# Substitutions at the interface of an antibody Fv with a DUF982 protein

The target is a DUF982 domain-containing protein from Phyllobacterium: MDDLKFPNVPILGPRSGEHRLINSVNAALAFMLEHWLGETGPKRQIALDALESAIAGNVSAEDARTAFLYAADEAGILEPLDNRRAPA

The starting Fv, with each chain numbered sequentially, is: VH: QVQLVQSGAEVKKPGASVKVSCKASGYTFTKGEMHWVRQAPGQGLEWMGYINPYNGNTNYHQNFKDRVTMTRDTSISTAYMELSRLRSDDTAVYYCARYVFTRKSPFPFDPWGQGTTVTVSS VL: DIVMSQSPSSLSASVGDRVTITCKSSQSVYFSFFGRNELAWYQQKPGKSPKLLIYWASKLESGVPDRFSGSGSGTDFTLTISSLQPEDFATYYCQQNKGDYTFGQGTKLEIK

The predicted pose of the binder on its target:
């Protein structure tokens, strides 16, 4: 079980005006390692740890997604407002 | 029931080190982060940092970064906090506290250990 | 760091009184994605570890009496005890979980 799906997380894309939908643990982890352009704070390491723990089966994909959302919000790269209803 | 049991009180001289243990039970130790918070006499709560027990990764508050070491032993579900080069103003109660992200409740600290009093005096 | 400021630092009150304690953050603790404020209240009695009372600014933790309530949004928050009981004399802390994990300096509630 190498990729755990979760509801879309809308992230500012690498190009101006583009948006990226992240919907799995592996996609979130790859994004954090390769494309993280936002401000770094304590939530970033927590999210990396949660995503790795989810791959190992120690944390659910939903809980890892929550950690990723908090890191993205801290970094200022989470899309505002148009996501209030999305992940459930 | 989820429980965190800490090691007993310590009396130290300035310049020494202290290592406090926190044994977890009632949950899978690797599924939550272990945070450390201290409280000086008559003062508020001060966050020190955390360890992820699954991989051993740590994140320390800037004020403790060069004196604190957090470790764990997953075989006995125990986290450790070591503070070196102790000063009299390190006299405090040291707490471990579990932090788990959930969709329902991503608040960081439940439960807390009972606290370990560390007294630093000459 | 998001700085948390509580007021008052201490408060004397009698059993049966209504008490309010305020907490102000230096930055908004509102998380728009979830539509909630990342603000918790803890109770601490002498010699004991803190106990969670309220999370998300206004949601009571299981087993907490409903005389406790939390309110506020963004940067300004209030803990209210509607009718003090003898067991409520303690120190109260707010804490934010939007950024790093900072606490208010505490409010000591004493018997008058």
């Amino acid at each position: 079980m190498d990729d755990l799906k979760f509801p879309n997380v809308p992230i500012l894309g690498p190009r101006s005006g583009e948006h990226r939908l992240i919907n799995s643990v592996n996609a979130a982890l790859a994004f954090m390692l390769e494309h993280w352009l936002g401000e770094t704070g304590p939530k970033r390491q927590i999210a990396l740890d949660a995503l790795e723990s989810a791959i190992a089966g120690n944390v659910s994909a939903e809980d890892a997604r929550t950690a990723f959302l908090y890191a993205a919000d801290e970094a200022g790269i989470l899309e505002p407002l148009d996501n209030r209803r999305a992940p459930a | 029931q989820v429980q965190l049991v800490q090691s007993g009180a310590e009396v130290k001289k300035p310049g020494a080190s202290v290592k406090v243990s926190c044994k977890a039970s009632g949950y899978t130790f690797t599924k939550g982060e272990m945070h450390w918070v201290r409280q000086a006499p008559g003062q508020g709560l001060e966050w020190m940092g955390y360890i992820n027990p699954y991989n051993g990764n740590t994140n320390y508050h800037q004020n403790f970064k060069d004196r604190v070491t957090m470790t764990r032993d997953t075989s006995i579900s125990t986290a450790y906090m070591e503070l070196s080069r102790l000063r009299s103003d390190d006299t405090a109660v040291y707490y471990c506290a579990r932090y788990v992200f959930t969709r329902k409740s991503p608040f960081p600290f439940d439960p807390w250990g009972q606290g370990t009093t560390v007294t630093v005096s000459s | 760091d998001i700085v948390m400021s509580q007021s008052p630092s201490s408060l004397s009150a009698s059993v049966g009184d209504r008490v309010t304690i305020t907490c102000k953050s230096s930055q908004s603790v509102y998380f728009s994605f979830f539509g909630r404020n990342e603000l918790a209240w803890y109770q601490q009695k002498p010699g004991k570890s803190p106990k969670l009372l309220i999370y998300w600014a206004s949601k009571l933790e299981s087993g907490v009496p409903d005389r406790f309530s939390g309110s506020g949004s963004g940067t300004d928050f209030t803990l209210t005890i509607s009718s003090l009981q003898p067991e409520d004399f303690a120190t109260y802390y707010c804490q934010q979980n939007k950024g790093d994990y900072t606490f208010g300096q505490g409010t000591k509630l004493e018997i008058k």

All structures and binding effects described here are inferred by computation rather than observed.

## CDR-L1 and CDR-H3

The first step combines VH arginine 103 to aspartate with VL phenylalanine 33 to leucine, and per the model it greatly impairs recognition. In the starting design, which serves as the template, VH Arg103 forms a salt bridge with target Glu62, while VL Phe33 lies against target Leu69, Leu78, Asn83 and Pro87. The variant cannot be placed reliably on the target. Charge repulsion and a smaller hydrophobic surface are both plausible causes, and their shares cannot be separated.

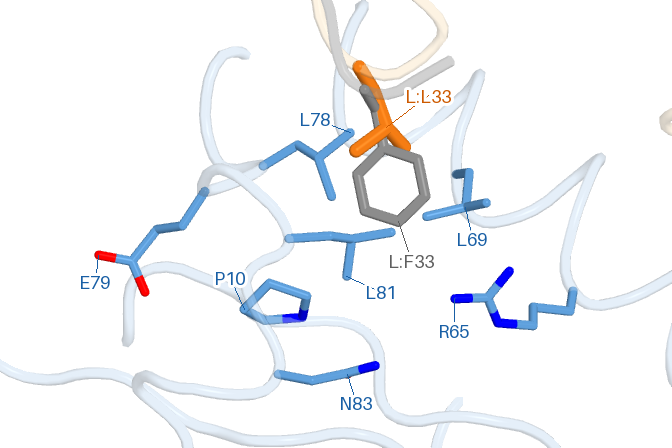
VL phenylalanine 33 to leucine near target Leu69, Leu78 and Asn83, with the old side chain gray, the new one orange and target residues blue. Here and below, any dashes link polar atoms that lie close in one sampled model; some don't hold up in repeat predictions, and the text doesn't count them.

With VL tyrosine 30 to glutamate, the Fv is predicted to bind more weakly than the template. The tyrosine has no persistent contact with the target and the variant has no dependable pose, so contacts do not explain the loss.

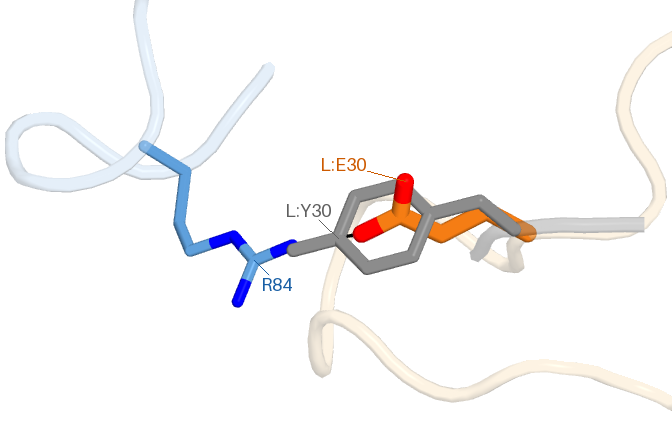
VL tyrosine 30 to glutamate, with target Arg84.

For VL phenylalanine 34 to proline, the computed verdict is a severely impaired binder. The phenylalanine covers Thr66, Leu69 and Tyr70 on a target helix, whereas the proline variant finds no clear binding mode. Proline removes the aromatic surface and restricts the backbone, either of which could unsettle the loop.

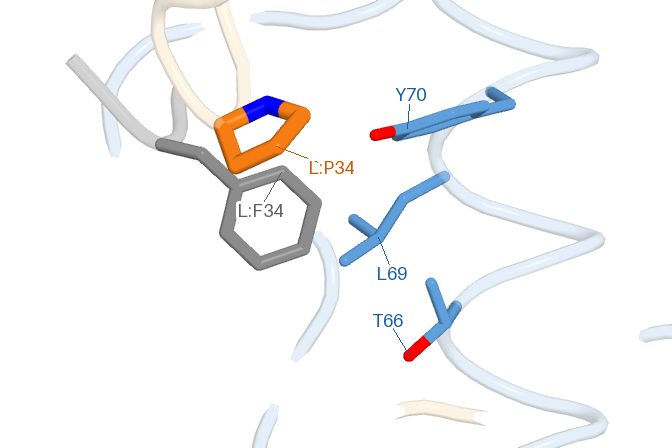
VL phenylalanine 34 to proline, with target Thr66, Leu69 and Tyr70.

If VL arginine 36 to lysine is introduced, the target is expected to find an essentially unchanged partner. The arginine donates a hydrogen bond to target Tyr70, which the shorter lysine does not maintain. Meanwhile VH Phe107 replaces VH Pro106 against that tyrosine, and VL Phe33 reaches target Leu81, perhaps in compensation. The template keeps its arginine.

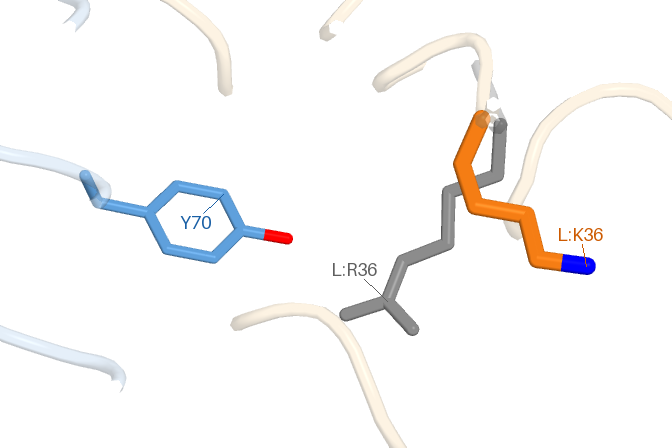
VL arginine 36 to lysine, with target Tyr70.

## CDR-H1 and CDR-H2

As a variant of the template, VH lysine 31 to arginine is modelled as about equally effective and is not retained. The lysine rests against target Asn58, and the arginine hydrogen-bonds to that residue's backbone. Either long, basic side chain seems acceptable beside this target loop.

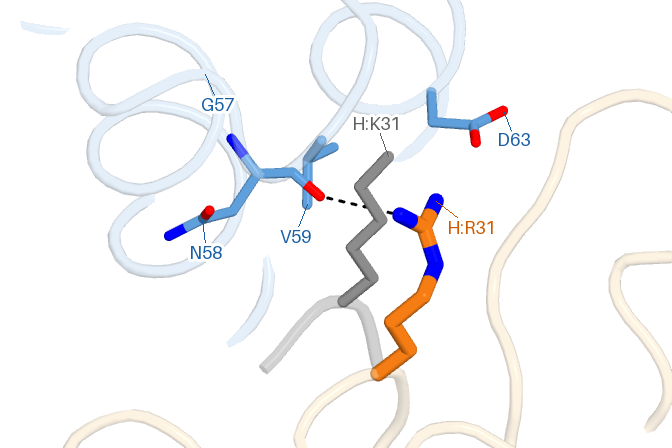
VH lysine 31 to arginine, with target Gly57, Asn58 and Val59.

Consider VH glutamate 33 to tyrosine: predicted affinity is raised. The glutamate touches target Ile46 but holds its negative charge close to target Asp49. Tyrosine preserves the nonpolar contact and donates a hydrogen bond to the aspartate, probably turning a repulsion into an attraction. This variant becomes the template.

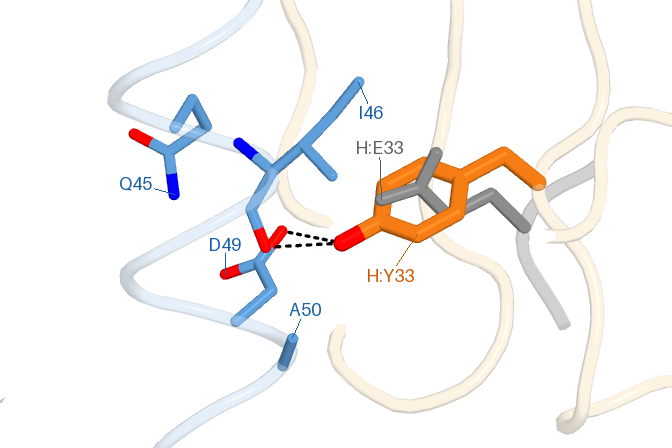
VH glutamate 33 to tyrosine, with target Ile46 and Asp49.

Per the model, VH tyrosine 50 to threonine probably leaves recognition intact. The tyrosine lies against target Pro42 and Ile46 and hydrogen-bonds to the proline's backbone, while threonine makes no lasting contact. The tyrosine's interactions thus appear to bring little net benefit. The template is unchanged.

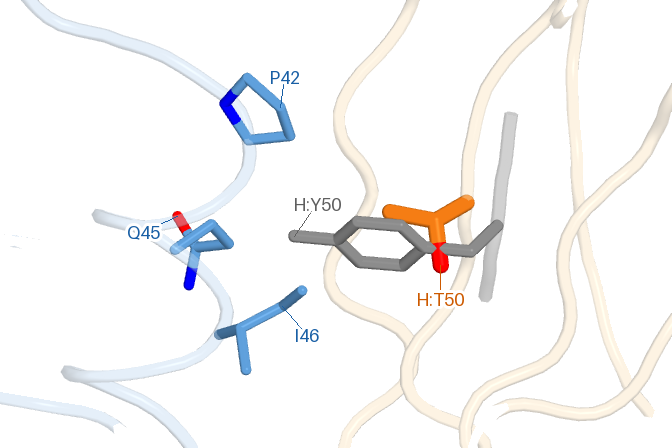
VH tyrosine 50 to threonine, with target Pro42, Gln45 and Ile46.

## The VL loops around target Tyr70 and Asp73

The next step pairs VL phenylalanine 34 to tyrosine with VL arginine 36 to lysine, and predicted binding is far weaker. In the template, the phenylalanine covers target Thr66, Leu69 and Tyr70, and the arginine hydrogen-bonds to the last of these. The variant yields no trustworthy complex. Since the lysine alone is tolerated in the earlier template, suspicion falls on the added hydroxyl, which may be costly to bury, although a joint effect remains possible.

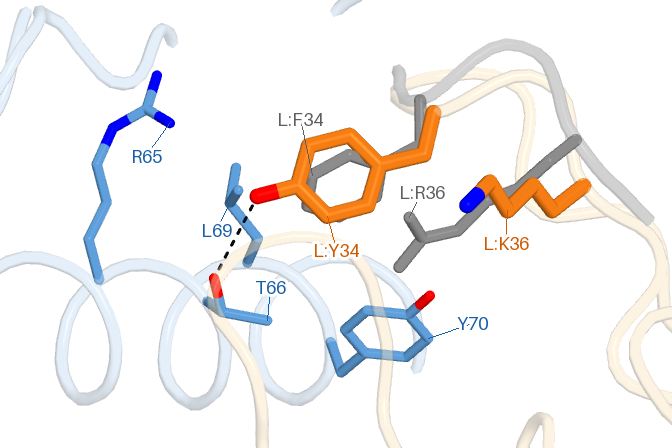
VL phenylalanine 34 to tyrosine and VL arginine 36 to lysine, with target Thr66, Leu69 and Tyr70.

For VL phenylalanine 31 to tyrosine, the modelled verdict is a much poorer binder. The original ring sits among target Leu69, Tyr70, Asp73 and Leu78, and with tyrosine the placement of the Fv becomes uncertain. Only a hydroxyl is added, suggesting that this largely hydrophobic site lacks either room or a suitably placed partner for it.

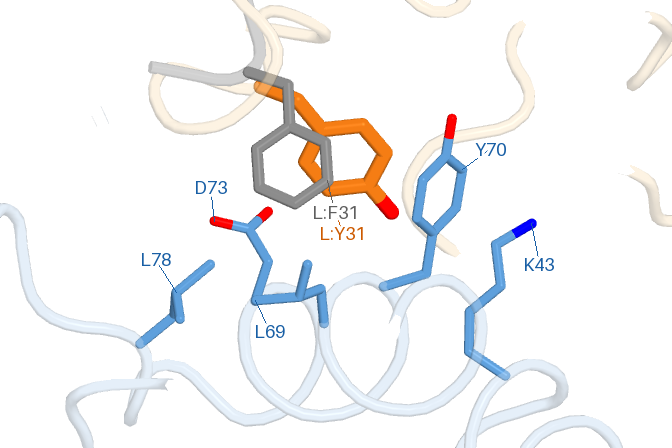
VL phenylalanine 31 to tyrosine, with target Leu69, Tyr70, Asp73 and Leu78.

If VL lysine 98 to alanine is introduced, the Fv is expected to be a looser partner. The salt bridge to target Asp73 disappears, and alanine only grazes target Lys43 and Glu74. VH Pro106 also leaves target Tyr70, and the VL Gly99 backbone loses its hydrogen bond to target Lys43. The charge pair probably helps to seat CDR-L3.

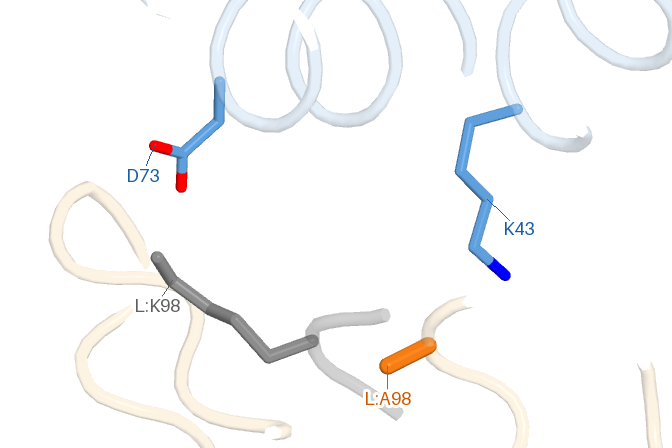
VL lysine 98 to alanine, with target Lys43 and Asp73.

## CDR-H2 along target Pro42 to Asp49

As a variant of the template, VH tyrosine 50 to phenylalanine is a stronger predicted binder and is carried forward. The hydrogen bond to the target Pro42 backbone is lost, but the ring now meets target Gln45 as well as Pro42 and Ile46. One reading is that the ring helps while the hydroxyl carries an offsetting cost in desolvation or positioning. That would also explain why threonine, with no ring, matches tyrosine.

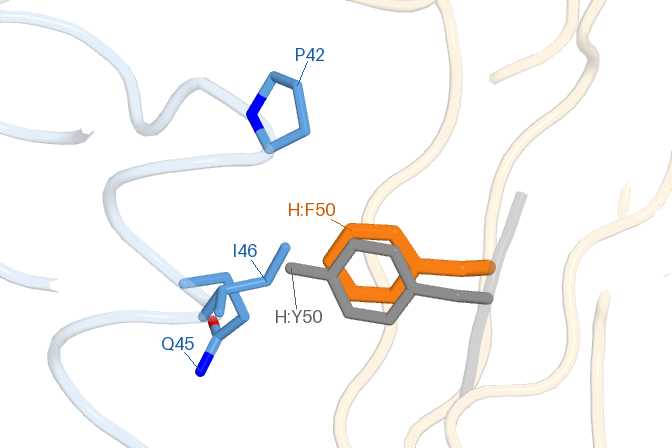
VH tyrosine 50 to phenylalanine, with target Pro42, Gln45 and Ile46.

Consider VH asparagine 52 to histidine: computed affinity is lowered. Asparagine hydrogen-bonds to target Asp49, whereas histidine merely leans against it. New contacts appear, from VH Tyr33 to the target Ile46 backbone and from VH Thr102 and Arg103 to target Asp63, but apparently do not make up for the well-placed amide.

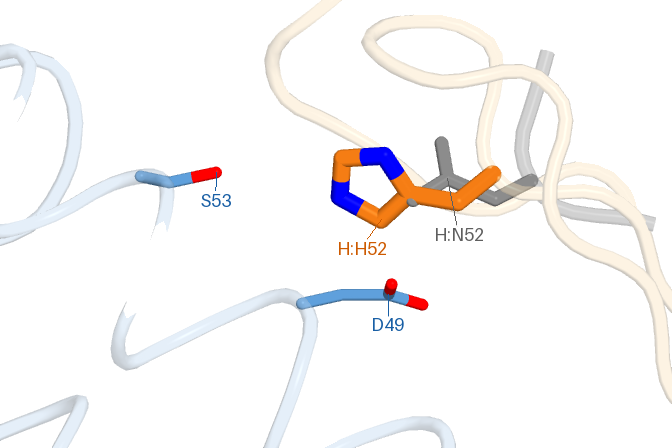
VH asparagine 52 to histidine, with target Asp49 and Ser53.

## CDR-H3, CDR-L3 and their neighbours

Per the model, VH serine 105 to leucine leaves recognition much as it is, and it is not adopted. Neither side chain engages the target consistently. The VH Arg103 backbone gains a hydrogen bond to target Asp63, without evident benefit.

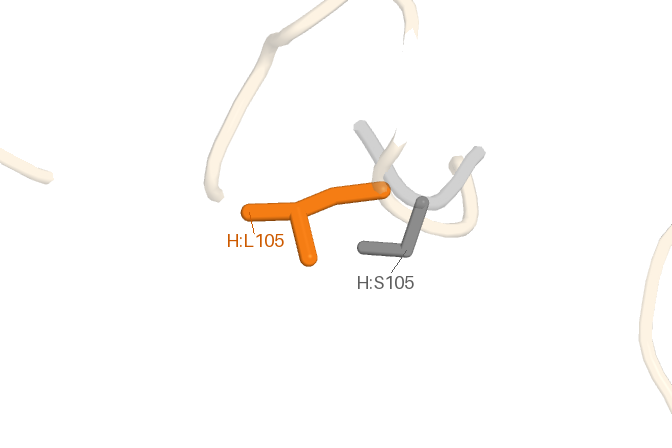
VH serine 105 to leucine, with no target residue near enough to be drawn.

With VH proline 108 to valine and VL aspartate 100 to serine together, the Fv is predicted to bind more strongly, and both enter the template. Neither residue at VH 108 holds a target contact. The aspartate only brushes target Pro42, Lys43 and Glu74, while serine settles against that proline and hydrogen-bonds through its backbone to the glutamate. VH Thr102 and the VH Arg103 backbone engage target Asp63, and VL Gly99 loses its bond to target Lys43. Removing a negative charge near target Glu74 may help, as may freeing the CDR-H3 backbone, but neither substitution is tested alone.

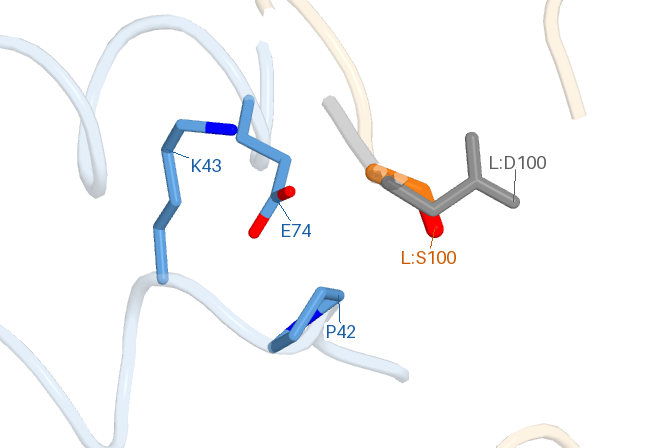
VL aspartate 100 to serine, with target Pro42, Lys43 and Glu74.

For VH phenylalanine 50 to valine with VL tyrosine 101 to aspartate, the computed verdict is a greatly impaired binder. Both original rings lie against target Pro42, which valine scarcely reaches, and the aspartate has no stable contact. VL Ser100 also loses its hold on target Pro42 and Glu74, and VH Phe101 leaves target Tyr70. The earlier tolerance of threonine at VH 50 suggests that losing that ring is not the whole explanation.

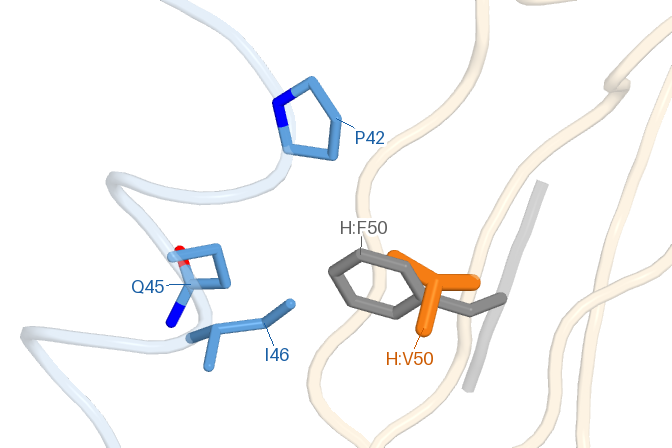
VH phenylalanine 50 to valine, with target Pro42, Gln45 and Ile46.

If the reversion VH phenylalanine 50 to tyrosine is made, the target is expected to find a looser partner. Tyrosine hydrogen-bonds to the backbone of target Pro42 and Ile46 and still lies against both, but gives up target Gln45. The preference for phenylalanine thus holds in a second background, illustrating that added hydrogen bonds need not repay the cost of burying a polar group.

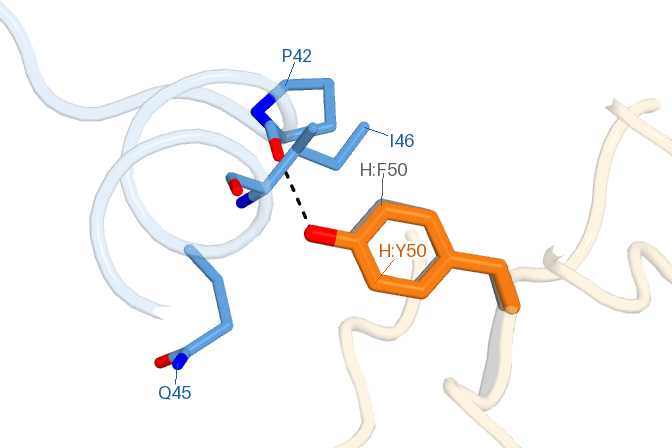
VH phenylalanine 50 to tyrosine, with target Pro42, Gln45 and Ile46.

The variant combining VH phenylalanine 107 to leucine with VL phenylalanine 31 to tryptophan is a far weaker predicted binder. Leucine still meets target Tyr70, and tryptophan retains target Leu69, Tyr70, Asp73 and Leu78. VL Ser100 loses its backbone bond to target Glu74 as VL Gly99 regains its own to target Lys43. These modest changes do not explain so large a loss, though a poorer steric fit at either position might.

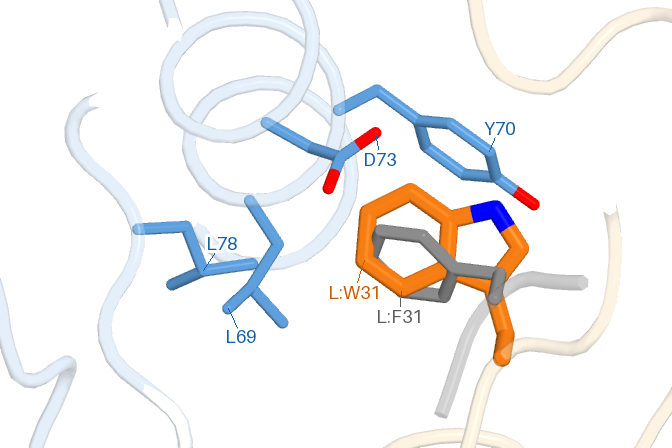
VL phenylalanine 31 to tryptophan, with target Leu69, Tyr70, Asp73 and Leu78.

Consider VH asparagine 52 to histidine with VH arginine 103 to tyrosine: modelled affinity is lowered. Histidine again touches target Asp49 without the hydrogen bond. Tyrosine preserves the arginine's contacts with target Glu62, Asp63 and Thr66 and adds packing against that aspartate. VH Phe101 shifts from target Tyr70 to Asp63 and VH Phe107 reaches target Lys43, while VH Thr102 loses target Asp63 and VL Ser100 loses target Glu74. Because histidine is already unfavorable alone, the tyrosine's own effect is unresolved.

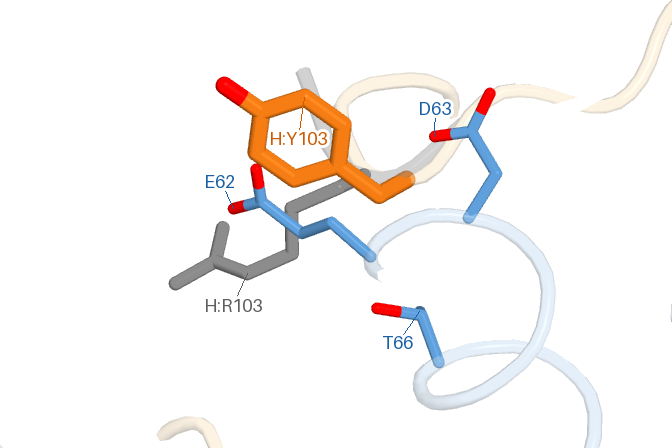
VH arginine 103 to tyrosine, with target Glu62, Asp63 and Thr66.

## The interface as a whole

The best design carries VH glutamate 33 to tyrosine, VH tyrosine 50 to phenylalanine, VH proline 108 to valine and VL aspartate 100 to serine. It is predicted to bind far better than the starting Fv, with moderate confidence in the modelled interface.

Its sequence is: VH: QVQLVQSGAEVKKPGASVKVSCKASGYTFTKGYMHWVRQAPGQGLEWMGFINPYNGNTNYHQNFKDRVTMTRDTSISTAYMELSRLRSDDTAVYYCARYVFTRKSPFVFDPWGQGTTVTVSS VL: DIVMSQSPSSLSASVGDRVTITCKSSQSVYFSFFGRNELAWYQQKPGKSPKLLIYWASKLESGVPDRFSGSGSGTDFTLTISSLQPEDFATYYCQQNKGSYTFGQGTKLEIK

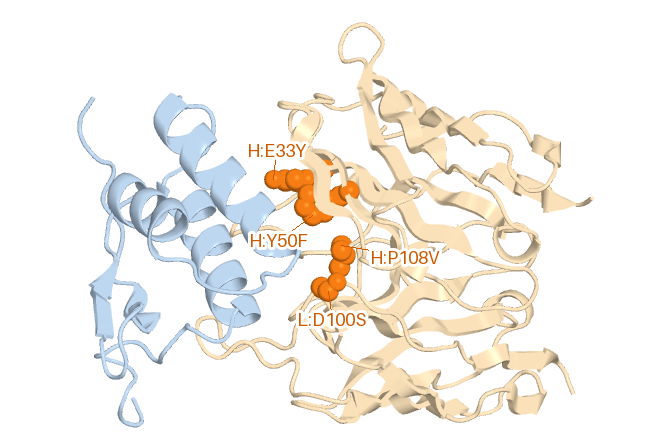
The final complex, with the target pale blue, the Fv pale orange and side chains that differ from the start as orange spheres.

Around target Leu69, Tyr70 and Leu78, the predictions favor phenylalanines at VL 31 and 34, accompanied by those at VL 33, VH 101 and VH 107, whose individual contributions are not isolated. Beside this patch, they favor VL Lys98 paired with target Asp73. At target Pro42 and Ile46, the preferred residue at VH 50 is again phenylalanine, with VL Tyr101 also meeting the proline. Target Asp49 is best served by neutral hydrogen-bond donors, notably VH Tyr33 and Asn52, alongside VH Asn55 and Asn57. VL Ser100 and VH Val108 are favored as a pair, while VH 31, VH 105 and VL 36 tolerate the single substitutions tried.

The predictions argue against acidic side chains facing the target's carboxylates, histidine at VH 52, and hydroxyls, proline or changes of size among the contacting phenylalanines.